Side-chain replacements in a nanobody designed against FliS

The target was the flagellar secretion chaperone FliS from Gammaproteobacteria.

Target sequence: MGLTGANAYTKMSAATGVENADPHRLIQMLIDGAIEKINRAKFFMNNKKLAEKGQHISWAISIIGGLRGSLNMEQGGDLAHNLDALYDYCCTALVAANLENSEEKLNDVLGVMQQVKEGWDGIREQALQEMQS

Starting nanobody, numbered sequentially: EVQLVESGGGVVQPGRSLRLSCAASGFTISSSFMHWVRQAPGKGLEWIGNILSGGFKFTNPSLKSLVTISRDDSTNTLYLQMNSLRAEDTAIYYCARTKGESIIIGDDIEDLDSWGKGTLVTVSS

Predicted structure:
Amino acid sequence: MGLTGANAYTKMSAATGVENADPHRLIQMLIDGAIEKINRAKFFMNNKKLAEKGQHISWAISIIGGLRGSLNMEQGGDLAHNLDALYDYCCTALVAANLENSEEKLNDVLGVMQQVKEGWDGIREQALQEMQS
Amino acid sequence: EVQLVESGGGVVQPGRSLRLSCAASGFTISSSFMHWVRQAPGKGLEWIGNILSGGFKFTNPSLKSLVTISRDDSTNTLYLQMNSLRAEDTAIYYCARTKGESIIIGDDIEDLDSWGKGTLVTVSS
Repeated sequence: MGLTGANAYTKMSAATGVENADPHRLIQMLIDGAIEKINRAKFFMNNKKLAEKGQHISWAISIIGGLRGSLNMEQGGDLAHNLDALYDYCCTALVAANLENSEEKLNDVLGVMQQVKEGWDGIREQALQEMQS
Repeated sequence: EVQLVESGGGVVQPGRSLRLSCAASGFTISSSFMHWVRQAPGKGLEWIGNILSGGFKFTNPSLKSLVTISRDDSTNTLYLQMNSLRAEDTAIYYCARTKGESIIIGDDIEDLDSWGKGTLVTVSS
């Protein structure tokens, strides 16, 4: 995450369009989207819809790749490096889960992504509190 | 009033490239989640990809090496570059905007709003 709390919110906070999509909210939506695709993949796997399962795993991998690409590796320090490693693990495990039809590996990735989500949501709450006037 | 107008379609030979445009009015595309979707004759809607307000782009994995989505904020225009076109790329191509706060990647394209009228691309050998 190359953005910090209030600065990220202010820098991308432009009031237009359909919804107020600040930059921090955009990352939240991507994290939530990856989790949702993995949950749908589990559903399809358990219902023996293997083509749909593979599609949703592929979409989850794409979303996590986008999150990796957003990391500021030059200025994000240890946090950016640690998140990159977590995202790399998630993508590798998702590929394996798809090949093996492994619900266990999907659950492992969900656990990691849920922890990332909780950390990111906490940063947004602090940033919004700091911007209250 | 929100409008999306696609253009640039037509008949092209296989192996060629084509760039489609989507001119937007009534809103700012740089602040919106924008998508390209296509419908081949007799088929359902197929999500091609998107470009989000933060600059993130996601592309249908089956099309990843063949298409590029971009936008020009100064002209409020969305673009779809398609390369190495095949007969199966014959379709009506639509641009659309995400309804609400949904991130739409791959499925749930029924939750897109503000669809354009589409532009027909025919790839004929």

All structures and binding outcomes here were predicted by computer, not measured.

1. Under G106F, the predicted interface became far weaker than that of the starting nanobody, which remained the template (the best design so far). Gly106 in the binder's CDR3 had only grazed target Trp59, and with phenylalanine there the nanobody could not be placed reliably. The loop may need glycine's small size or backbone freedom.

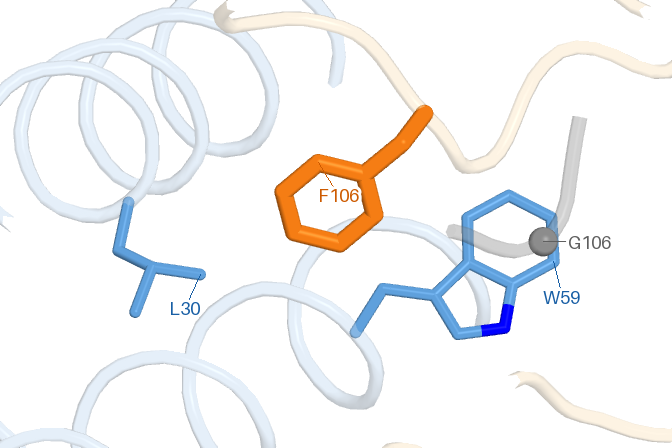
G106F laid onto the template's pose, with the old residue gray, the new one orange, and target Leu30 and Trp59 blue. Dashes in these pictures mark polar contacts in a single prediction; a bond that most other predictions lack is treated as absent in the text.

2. The G100S variant, set against the template, was a far weaker predicted binder. Gly100 in CDR3 had no stable contact with FliS, yet serine left the binding mode uncertain. Contacts did not explain this; perhaps the loop bends here in a way that favors glycine.

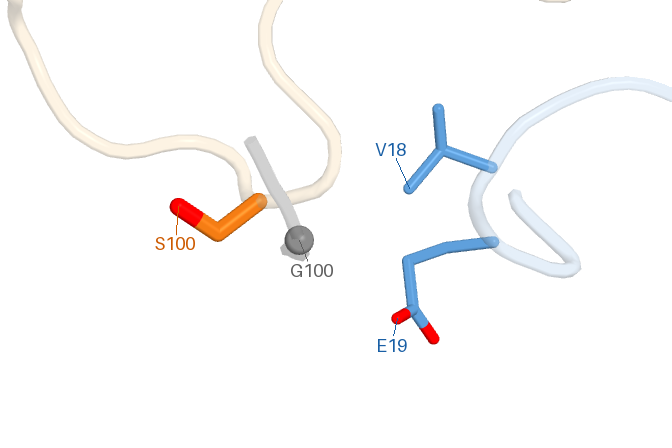
G100S laid onto the template's pose, with target Val18 and Glu19.

3. Owing to S53T, the modelled complex strengthened, and this design became the template. Ser53 in CDR2 had brushed target Ala21 and Leu26, while threonine brushed only Leu26. No added contact accounted for the gain, though the branched side chain may have steadied the loop.

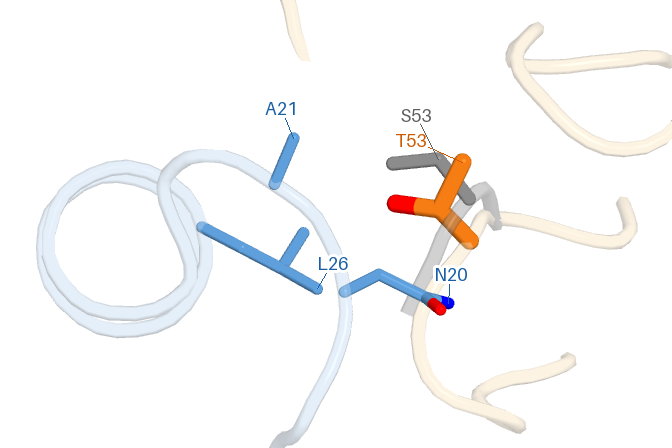
S53T with target Asn20, Ala21 and Leu26.

4. For the G106P/D107G variant, predicted affinity declined sharply. Asp107 in CDR3 had formed salt bridges with target Lys37 and Arg40 and a hydrogen bond to His56, while binder Gly106 grazed target Trp59. The variant had no dependable placement. Losing the carboxylate, constraining the backbone with proline, or both could have been responsible.

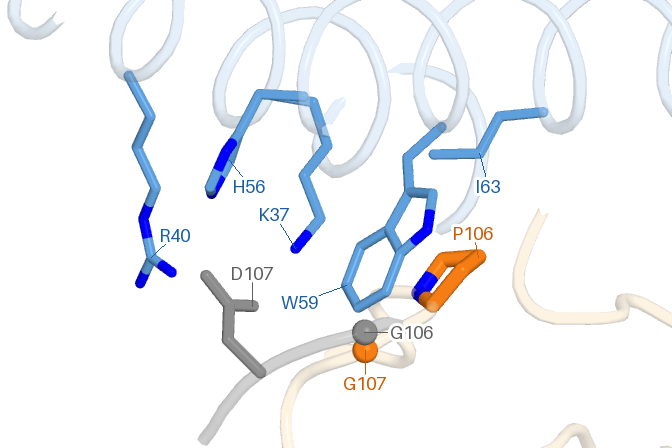
G106P/D107G with target Lys37, Arg40, His56, Trp59 and Ile63.

5. In terms of predicted binding, T98N was an improvement over the template and was carried forward with S53T. Neither threonine nor asparagine at this CDR3 position made a lasting contact with FliS, so any benefit was presumably indirect, perhaps through the shape of the loop.

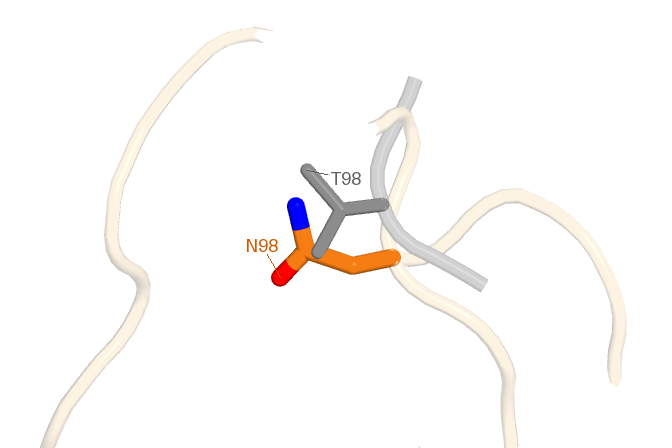
T98N, with no target residue near enough to be drawn.

6. Under E101D/S102I, the computed interface became stronger, and both replacements joined the template. Before and after, binder position 101 lightly touched target Arg25 and Met29, and position 102 lightly touched Met29. Aspartate keeps the negative charge on a shorter side chain, and isoleucine is a nonpolar neighbor for methionine, but the contacts showed no clear cause, and neither replacement could be credited alone.

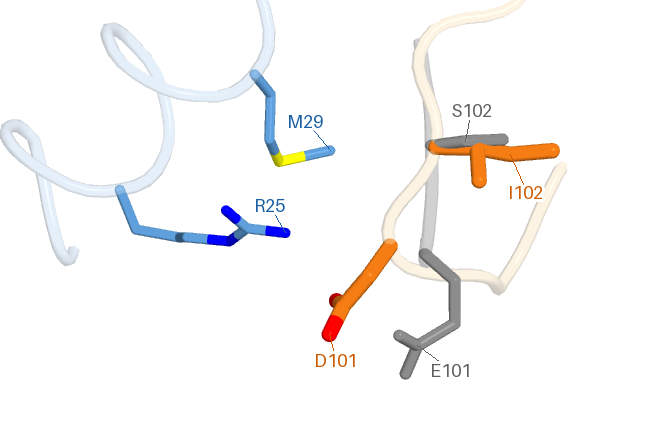
E101D/S102I with target Arg25 and Met29.

7. The G106W/D108Q variant was predicted to bind far more weakly than the template, and its position on FliS was unresolved. Asp108 in CDR3 had formed a salt bridge with target Arg40 while lying near the like-charged target Glu36. Neutral glutamine would remove attraction and repulsion together. Since a large ring at binder position 106 had already fared badly alone, tryptophan might have sufficed to cause the loss.

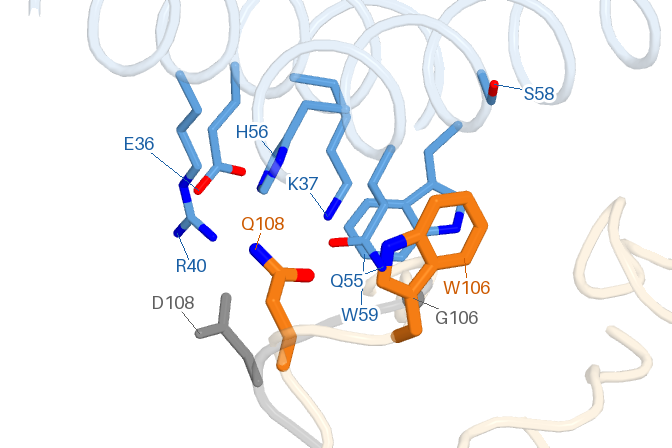
G106W/D108Q laid onto the template's pose, with target residues including Glu36, Arg40 and Trp59.

8. Owing to F56H, the modelled complex weakened greatly. Phe56 in CDR2 had nestled against target Val18, Leu26, Ile27, Leu30, Gly66 and Ser70, whereas histidine kept only Ser70. Histidine is also aromatic, but its smaller, more polar ring probably suited this largely hydrophobic patch poorly.

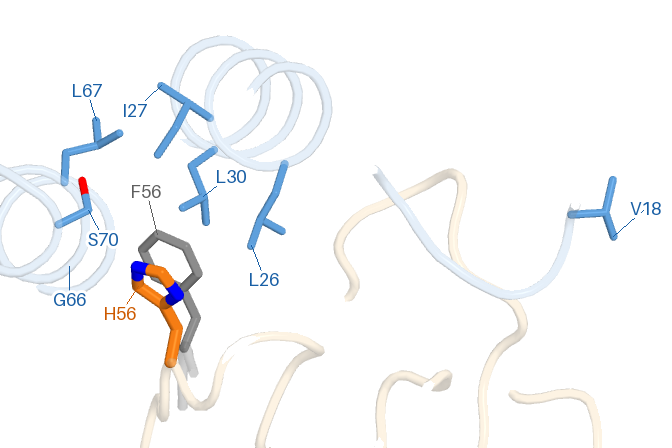
F56H with target residues including Val18, Leu26, Ile27, Leu30 and Ser70.

9. For the I103G variant, computed affinity fell steeply. Ile103 in CDR3 had rested against Met29 and Leu30 on a target helix, and without its side chain no convincing complex emerged. Glycine likely cost hydrophobic packing and may also have loosened the loop.

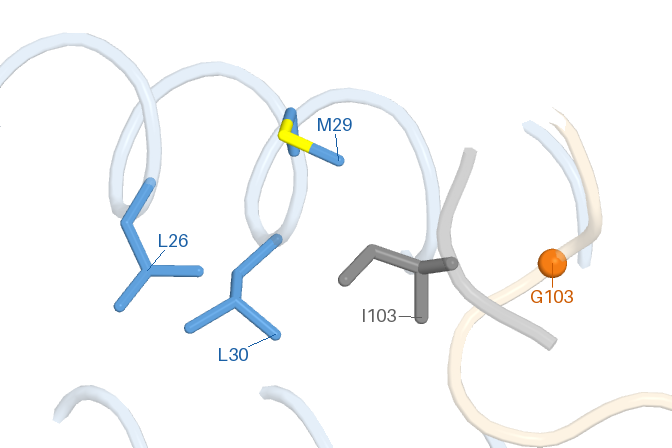
I103G laid onto the template's pose, with target Leu26, Met29 and Leu30.

10. In terms of predicted binding, F56Y/G106V was a large step backward from the template, leaving no trustworthy bound arrangement. Tyrosine added a hydroxyl to the binder ring that had lain against target Leu26, Ile27 and Leu30, and burying an unpaired polar group is costly. Valine added bulk where glycine had skimmed target Trp59. Either could have done the damage.

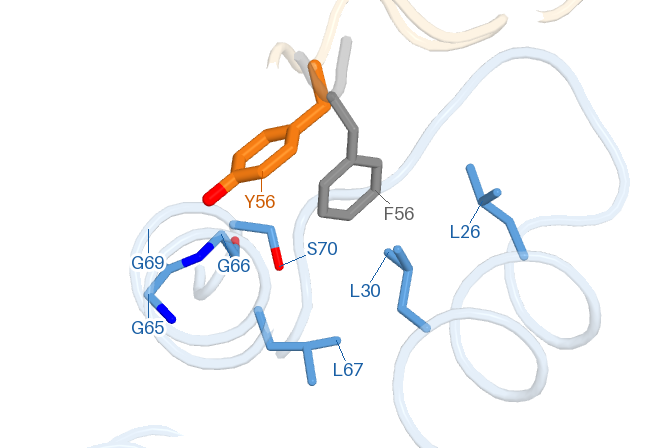
F56Y laid onto the template's pose, with target residues including Leu26, Leu30, Gly66 and Ser70.

11. Under L52T, the predicted interface became much weaker. Leu52 in CDR2 had made only glancing contact with target Leu30, and threonine instead grazed target Leu26. Elsewhere, binder Asp101 gained packing against target Arg25, while framework Pro61 lost its packing against target Ser58. These shifts suggested that leucine helped seat the nanobody despite its slight direct contact.

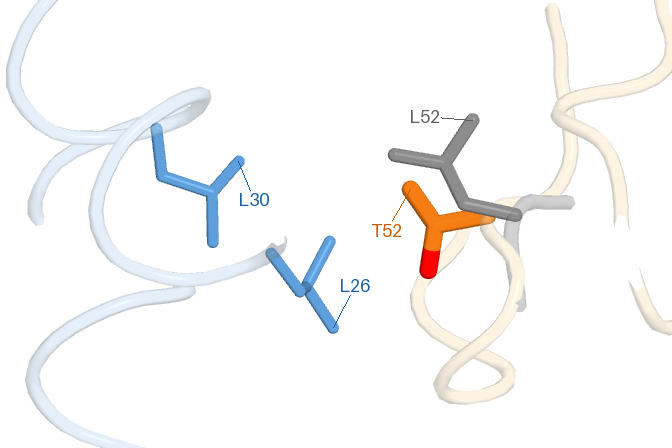
L52T with target Leu26 and Leu30.

12. The I102F variant, set against the template, was a roughly equivalent predicted binder, so isoleucine stayed. Both side chains at this CDR3 position only just reached target Met29. The position seemed to have room for a ring but little extra surface for it to cover.

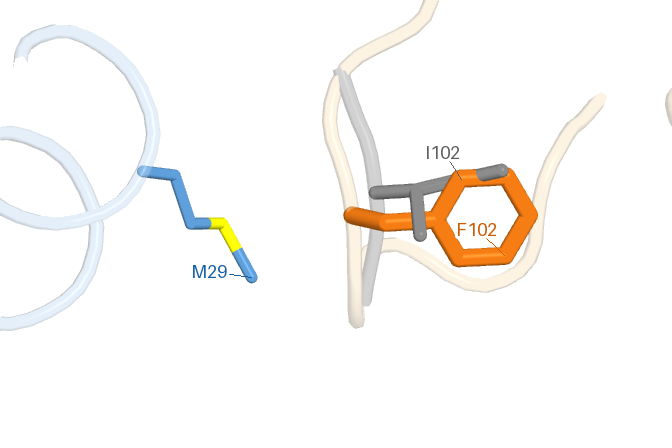
I102F with target Met29.

13. Owing to D101V/G106Q, the computed complex weakened severely and its geometry became uncertain. Valine removed a binder charge that had lightly touched target Arg25 and Met29, while glutamine displaced the glycine beside target Trp59. The two effects could not be separated, although the result matched every other design that replaced Gly106.

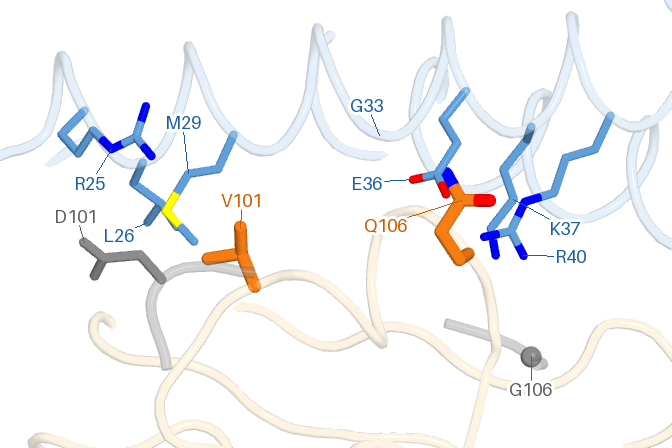
D101V/G106Q laid onto the template's pose, with target residues including Arg25, Met29 and Lys37.

14. For the F58S variant, expected affinity dropped far below the template's. Phe58 in CDR2 had covered target Leu30, Ser62, Ile63 and Gly66, and the serine variant could not be positioned with confidence. A small polar side chain probably could not span this helical surface as the ring had.

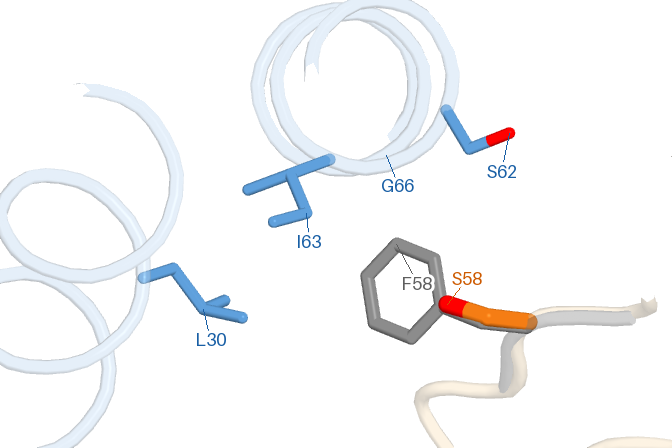
F58S laid onto the template's pose, with target Leu30, Ser62, Ile63 and Gly66.

15. In terms of modelled binding, I103Y/D107E was a major setback, with no reliable placement on FliS. Tyrosine may have been too bulky where binder Ile103 had met target Met29 and Leu30. Glutamate kept the charge of binder Asp107, but its extra length may have misaligned the bonds to target Lys37, Arg40 and His56. Neither replacement was tested alone.

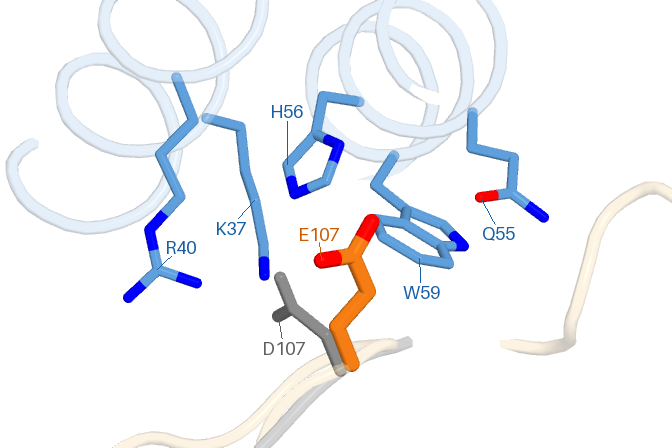
D107E laid onto the template's pose, with target residues including Lys37, Arg40, His56 and Trp59.

16. Under D107L, the predicted interface became far weaker, and no well-defined binding mode remained. Binder Asp107 had bonded with target Lys37, Arg40 and His56 and leaned against Trp59. Leucine has a similar branched shape but cannot form salt bridges or side-chain hydrogen bonds, which pointed to the carboxylate as the important feature.

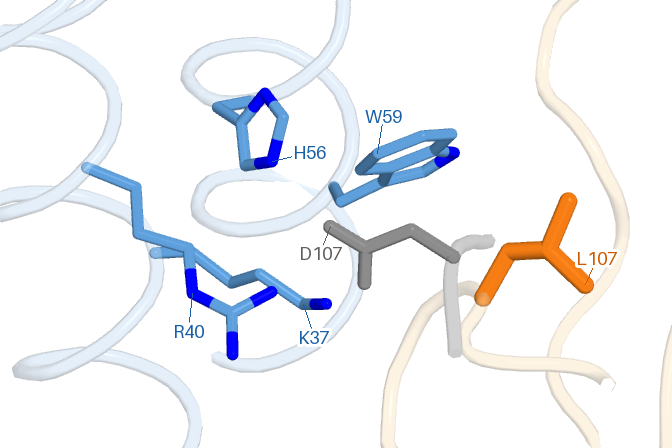
D107L laid onto the template's pose, with target Lys37, Arg40, His56 and Trp59.

The best of the series was design 6, carrying S53T/T98N/E101D/S102I. It was predicted to bind far better than the starting nanobody, with moderate confidence in its modelled interface.

Final sequence: EVQLVESGGGVVQPGRSLRLSCAASGFTISSSFMHWVRQAPGKGLEWIGNILTGGFKFTNPSLKSLVTISRDDSTNTLYLQMNSLRAEDTAIYYCARNKGDIIIIGDDIEDLDSWGKGTLVTVSS

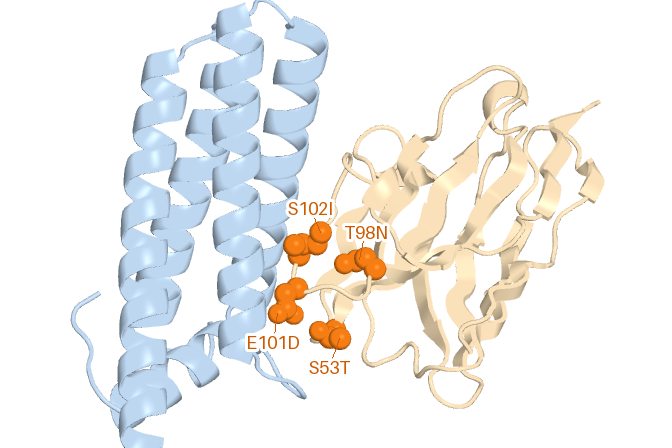
The final complex, with FliS pale blue, the nanobody pale orange, and the side chains of S53T/T98N/E101D/S102I as orange spheres.

Against FliS, the predictions favored a binder that covered the target's helices with hydrophobic side chains. Binder Phe33, Phe56, Phe58 and Ile103 shared the surface around target Leu26, Met29 and Leu30. Binder Pro61 and Ile105 lay against target Trp59, and Ile105 also made a backbone hydrogen bond to target Lys37. Beside this surface, the predictions favored aspartate at binder position 107, pairing with target Lys37, Arg40 and His56, while binder Asp108 also reached Arg40.

The predicted gains came at binder positions with little or no direct contact: threonine at 53, asparagine at 98, and aspartate at 101 together with isoleucine at 102, where phenylalanine served about equally. The predictions favored keeping glycine at 100 and 106, and avoiding smaller or more polar residues at 52, 56, 58 and 103, as well as the loss of the negative charge at 107.